The target is a PqqD family protein from Bacteroidia.

Target sequence: MKIKENYRVREIAGENLIVEQGKSQADMTKVISLNNTALFLWKELKGNDFSLEDVAHVLMNHYSIPKEQALIDAQKWVNALSSCGVIG

Starting nanobody (VHH), numbered sequentially along the chain: EVQLVESGGGLVQPGGSLRLSCVGSGRVDDFDSMGWYRQAPGQEPEFLARITWGGSTEYADSVKGRFTISRDLAKSTVYLQMDYLKPEDTAVYYCNASDDLFKIYAWGQGTQVTVSS

Predicted complex (target, then binder):
Amino acid sequence: MKIKENYRVREIAGENLIVEQGKSQADMTKVISLNNTALFLWKELKGNDFSLEDVAHVLMNHYSIPKEQALIDAQKWVNALSSCGVIG
Amino acid sequence: EVQLVESGGGLVQPGGSLRLSCVGSGRVDDFDSMGWYRQAPGQEPEFLARITWGGSTEYADSVKGRFTISRDLAKSTVYLQMDYLKPEDTAVYYCNASDDLFKIYAWGQGTQVTVSS
């Protein structure tokens, strides 16, 4: 799975917002915000083809959490962004 | 792909009531909760209420006792019952679906509520 190439994250008024590139303001129909941990995962995985295990590995290395918890958290990150159409 | 569609906004007199609906479609069940925010022109979005799939609710102090959030799991729909409306409740009301861990919010398009004589 991969973060789709037409999305980037911008900081606006202290919020991290996923923005679709190449659309005018009038055509933007998707507004997605995320916290700093979700942004960290985005930055580590953007541009890569990755698995659920790859996401969990990034979490384990950065936050020193058990594999079981990292897999649960990784699944939540993947599910939320896939449901928004940002990962595919 | 998740989609959220708000409805039920409109013009209402002070002291009146409105019921907003937010219909979720697609993979809305991948999120932990659905909720309501509002935004008046030139202001930051204000949290109003949130409900989890387990039924737990949370309200902003500013609307507690006047607003009630509820859900219909079979229809993937969340409602906001708004009672004793005041002119200061005038805003665009947005529904969202949210992941509690990562605060990933998917937002609807909004519905206008205007409280005026």

All structures and binding outcomes here are computed predictions, not measurements.

## Mutant 1: I104V

For the I104V mutant, predicted affinity falls relative to the starting design, our first baseline. The binder's I104, in CDR3, packs against target residues L34, A38, A80 and L81. With valine, the complex cannot be placed with confidence. Valine is one carbon shorter and may leave this hydrophobic patch underfilled. I104 stays.

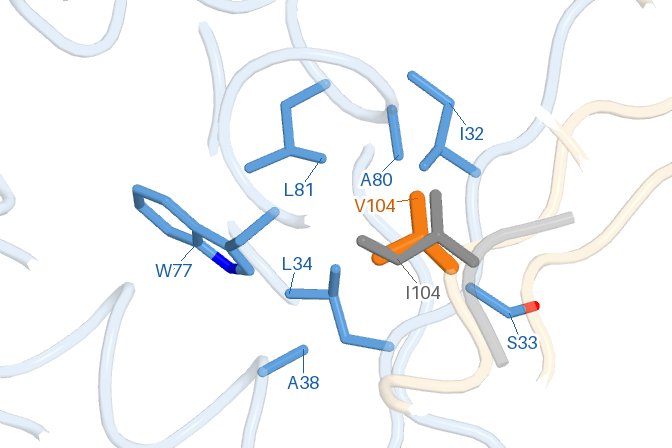
I104V beside target L34, A38, A80 and L81, with the old side chain gray, the new one orange and target residues blue. The close-ups each come from a single predicted structure, whose polar contacts are dashed; only those that persist from model to model count as bonds in the text.

## Mutant 2: Y105V

In this binder, Y105V reduces predicted binding. Y105 in CDR3 makes a backbone-to-backbone hydrogen bond with S33, on a target strand, and the mutant has no reliable binding mode. Valine can make the same backbone bond in principle, so the contacts do not explain the loss. The baseline is unchanged.

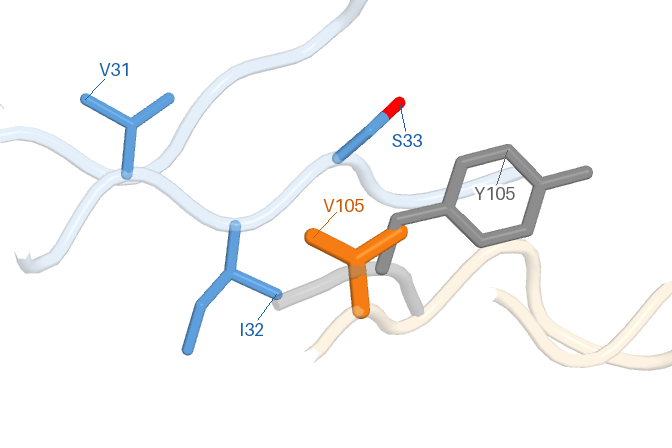
Y105V with target V31, I32 and S33.

## Mutant 3: R27M

For R27M, modelled binding is lower. The binder's R27, in CDR1, lies against target S82 and S83 and hydrogen-bonds to S83. The methionine mutant's placement is uncertain. Methionine keeps a long, flexible chain but lacks arginine's charge and hydrogen-bond donors, which may matter beside these serines. The change is dropped.

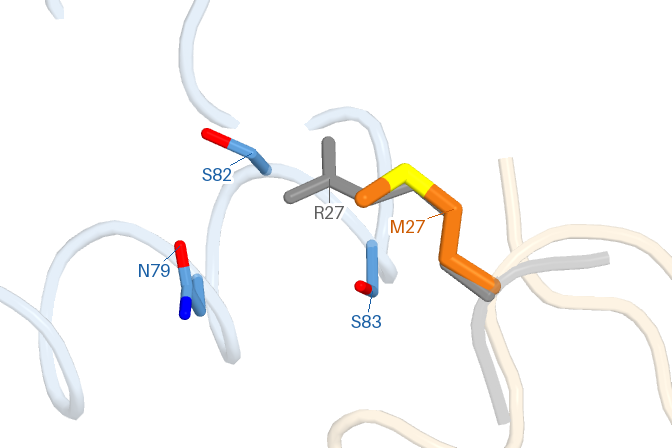
R27M near target N79, S82 and S83.

## Mutant 4: I104F

With I104F, predicted affinity falls below the baseline. Isoleucine's packing against target L34, A38, A80 and L81 gives way to a complex too uncertain to interpret. Both a smaller and a larger hydrophobic residue have now lost here, which suggests that the patch selects for shape as well as hydrophobicity. I104 is retained.

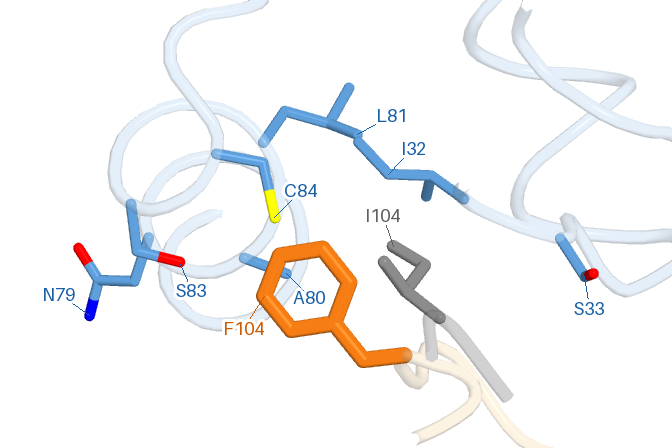
I104F among target residues including I32, A80, L81 and C84.

## Mutant 5: A106F

A106F boosts predicted binding. The alanine in CDR3 only grazes target V31 and C84, whereas phenylalanine packs against K30, I32 and C84. The ring probably covers nonpolar surface that a methyl group cannot reach. Elsewhere, the binder's framework Q109 gains a hydrogen bond to the backbone of target T29, while its V2 loses contact with C84. This mutant becomes the baseline.

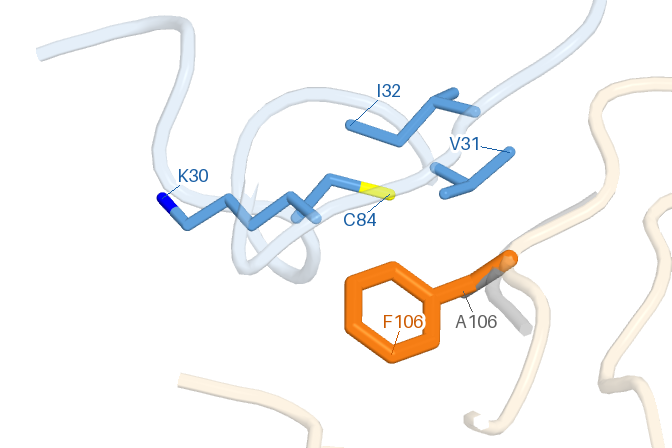
A106F with target K30, V31, I32 and C84.

## Mutant 6: F106L

For F106L, computed binding is lower than for the new baseline. Leucine still touches target K30 and C84 but no longer reaches I32. The binder's R27 also loses its packing and backbone hydrogen bond with target S83, and Q109 loses its bond to T29. A smaller, branched side chain seems to span this surface less well than a ring. F106 stays.

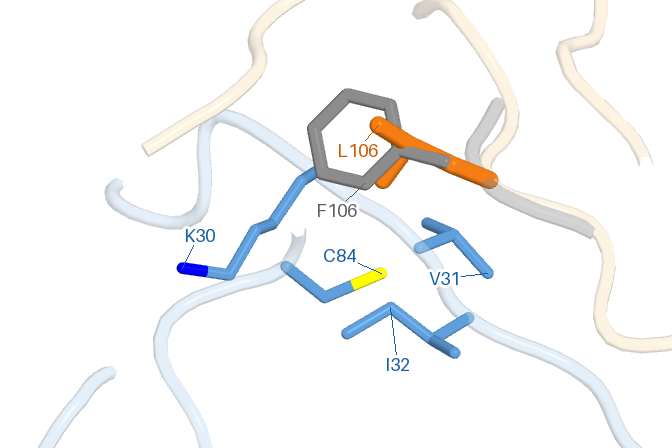
F106L alongside target K30, V31, I32 and C84.

## Mutant 7: F106R

For the F106R mutant, predicted affinity falls sharply. Phenylalanine's contacts with target K30, I32 and C84 are replaced by no dependable arrangement of the two proteins. Arginine would bring a positive charge close to K30 and a polar group onto nonpolar surface, and either could account for the drop. The change is discarded.

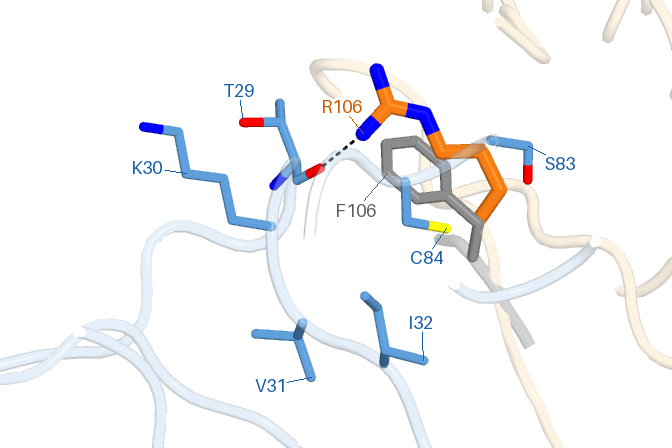
F106R near target residues including K30, I32 and C84.

## Mutant 8: R27Y

In this binder, R27Y reduces modelled binding. In the baseline, R27 packs against target S82 and S83 and hydrogen-bonds to S83, with both backbone and side-chain bonding involved. The tyrosine mutant does not dock convincingly. Neither methionine nor a hydroxyl-bearing ring substitutes for arginine, so its particular reach or charge may matter. R27 remains.

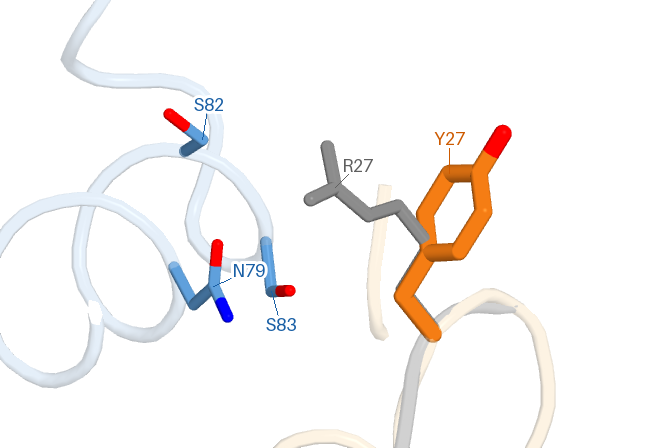
R27Y beside target N79, S82 and S83.

## Mutant 9: Y105H

For Y105H, predicted binding is about steady. Histidine preserves the backbone pairing that tyrosine makes with target S33. That interaction needs no particular ring, which fits the similar outcome. With no clear gain, the baseline keeps Y105.

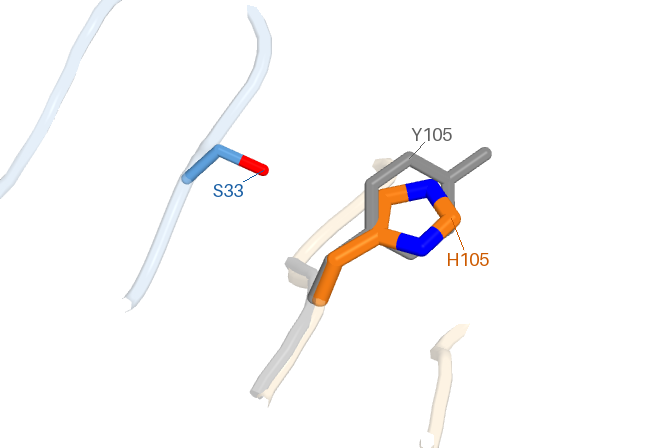
Y105H next to target S33.

## Mutant 10: K103R

With K103R, computed affinity falls relative to the baseline. The binder's K103, in CDR3, rests against target N35, and the arginine mutant yields no trustworthy complex. The charge is conserved, so the bulkier guanidinium group may be responsible, though the lysine's contact does little to explain the result. K103 is kept.

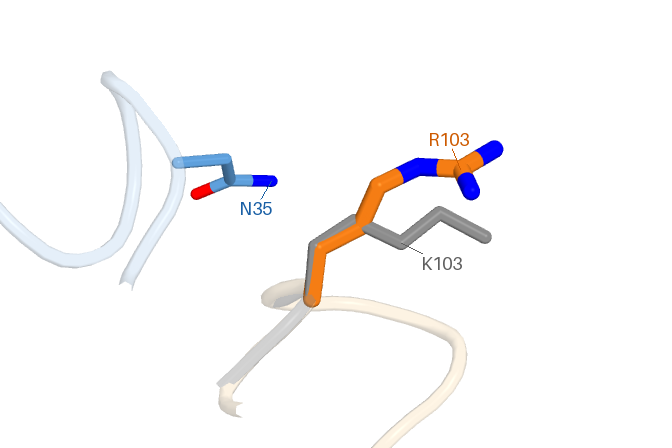
K103R next to target N35.

## Mutant 11: Y105S

Y105S boosts predicted binding. Serine, like tyrosine, pairs with target S33 through the backbone. The binder's neighboring I104 now also packs against target W77, while its D99 loses a salt bridge to target K76. A small polar side chain may let CDR3 settle differently. Smaller size alone is not enough, given valine's loss on the earlier baseline. Y105S joins A106F in the baseline.

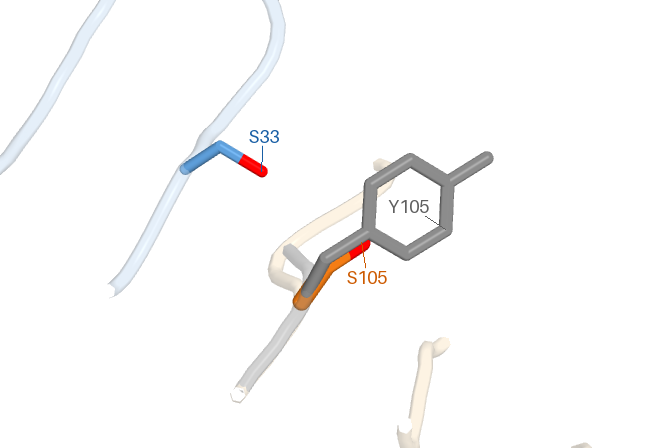
Y105S beside target S33.

## Mutant 12: F102I

For F102I, modelled binding is much lower. The binder's F102, in CDR3, packs among target T37, A38, L41, D73, K76 and W77, and its backbone hydrogen-bonds to N35. With isoleucine, the model cannot settle on a binding mode. A shorter, β-branched side chain probably cannot fill the space that the ring occupies between these helical residues. F102 stays.

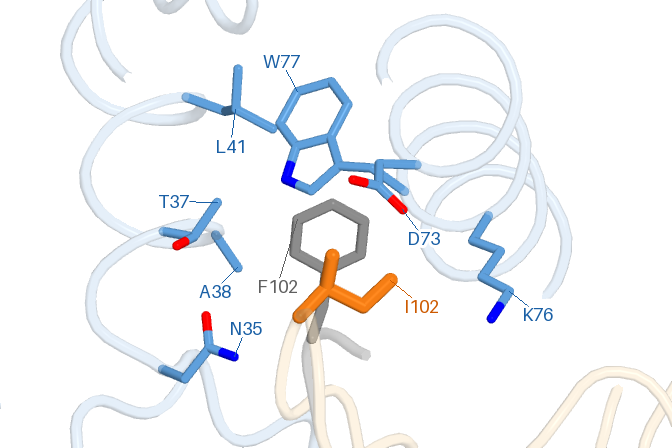
F102I with target N35, T37, A38, L41, D73, K76 and W77.

## Mutant 13: F106Y

For the F106Y mutant, predicted affinity stays roughly level. Tyrosine packs against target K30, I32 and C84 just as phenylalanine does, and the binder's E1 picks up a contact with C84. Alongside the alanine, leucine and arginine results, this suggests that the aromatic ring is what counts, with the hydroxyl tolerated. The baseline keeps F106.

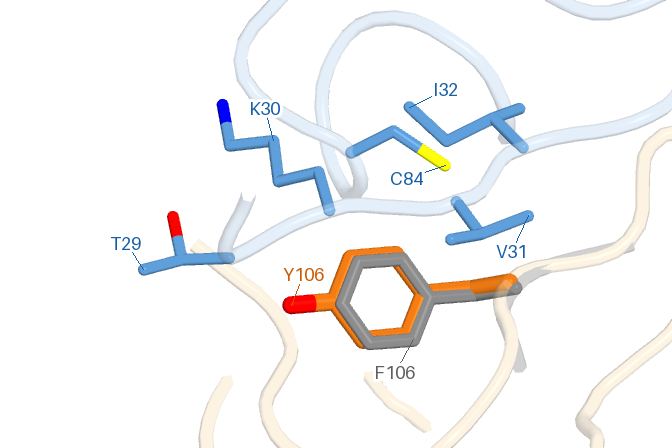
F106Y with target T29, K30, V31, I32 and C84.

## Mutant 14: F102L

In this binder, F102L greatly reduces predicted binding. Phenylalanine's fit against target L41, W77 and their neighbors, with its backbone bonds to N35, again gives way to an unreliable complex. Leucine is hydrophobic without being β-branched, so branching alone cannot explain the isoleucine result. The site more likely needs a large, flat ring. The change is dropped.

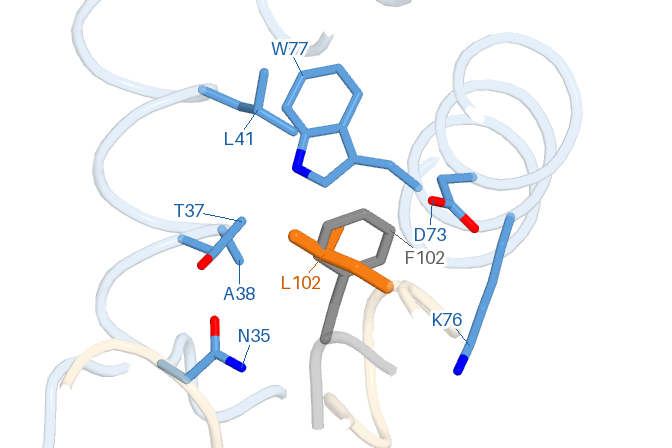
F102L among target N35, T37, A38, L41, D73, K76 and W77.

## Mutant 15: L101E

For L101E, computed binding is lower. The binder's L101, in CDR3, packs against target D73 and K76, with a backbone hydrogen bond to N35. Glutamate keeps that bond and still touches D73, but it loses the K76 packing and places its negative charge near the aspartate's. Repulsion is a likely contributor, and no salt bridge to K76 compensates. L101 is retained.

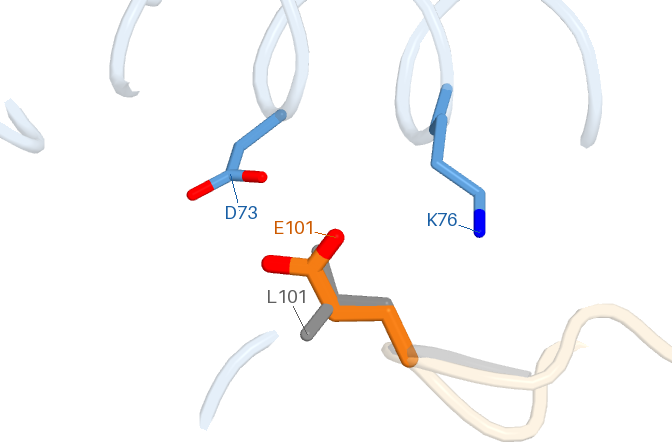
L101E near target D73 and K76.

## Mutant 16: D30N

For the D30N mutant, predicted affinity rises. At this CDR1 position, aspartate and asparagine both pack against target N79 and hydrogen-bond to S83, so the contacts do not explain the gain. One possibility is that a neutral amide costs less to shield from water than a carboxylate. D30N is carried forward.

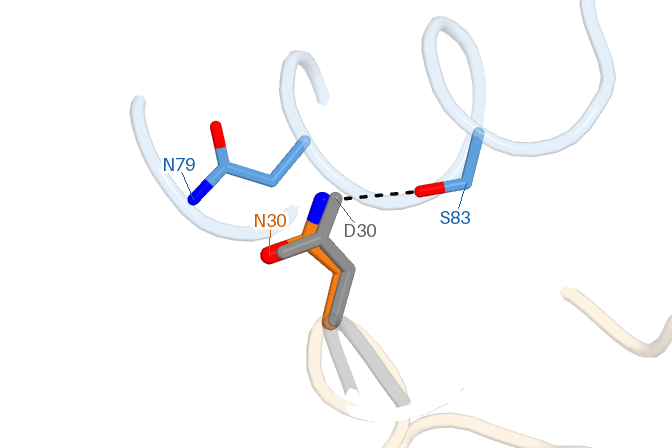
D30N beside target N79 and S83.

## The resulting design

The best design overall combines A106F, Y105S and D30N. It is predicted to bind far better than the starting nanobody, with moderate confidence in the modelled interface.

Final sequence: EVQLVESGGGLVQPGGSLRLSCVGSGRVDNFDSMGWYRQAPGQEPEFLARITWGGSTEYADSVKGRFTISRDLAKSTVYLQMDYLKPEDTAVYYCNASDDLFKISFWGQGTQVTVSS

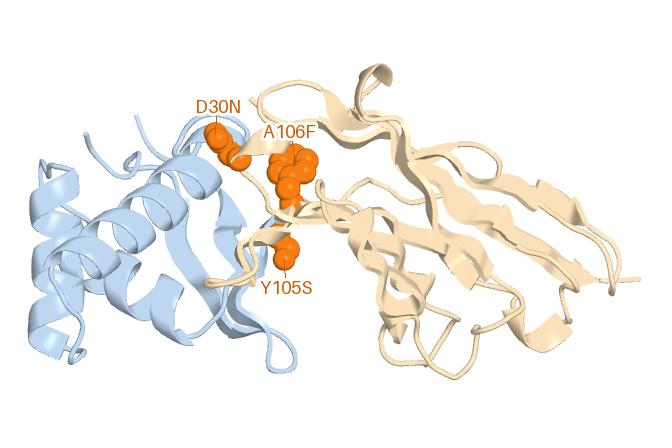
The whole final complex, with the target pale blue, the binder pale orange and the side chains that differ from the start as orange spheres.

## What the target wants

The predictions favor a binder whose CDR3 carries most of the interface through closely fitted hydrophobic side chains. Position 102 is best served by phenylalanine, set among target A38, L41 and W77. Position 104 favors isoleucine against target A38, W77, A80 and L81. Position 106 favors an aromatic ring, phenylalanine or tyrosine, across target K30, I32 and C84.

Backbone hydrogen bonds run alongside this packing, joining binder F102, S105 and W107 to target N35, S33 and V31, respectively. Serine is the best of the residues tried at 105, and lysine is preferred to arginine at 103. In CDR1, the predictions favor R27 and a neutral N30, both hydrogen-bonded to target S83. The final model also has salt bridges from binder D32 and D100 to target K76, and from binder E1 to target K30, though no mutant tests them directly.

The predictions argue most strongly against replacing the ring at 102 with leucine or isoleucine, and against arginine at 106. They also disfavor shrinking or enlarging I104, valine at 105, leucine at 106, methionine or tyrosine at 27, and a negative charge at 101 beside target D73.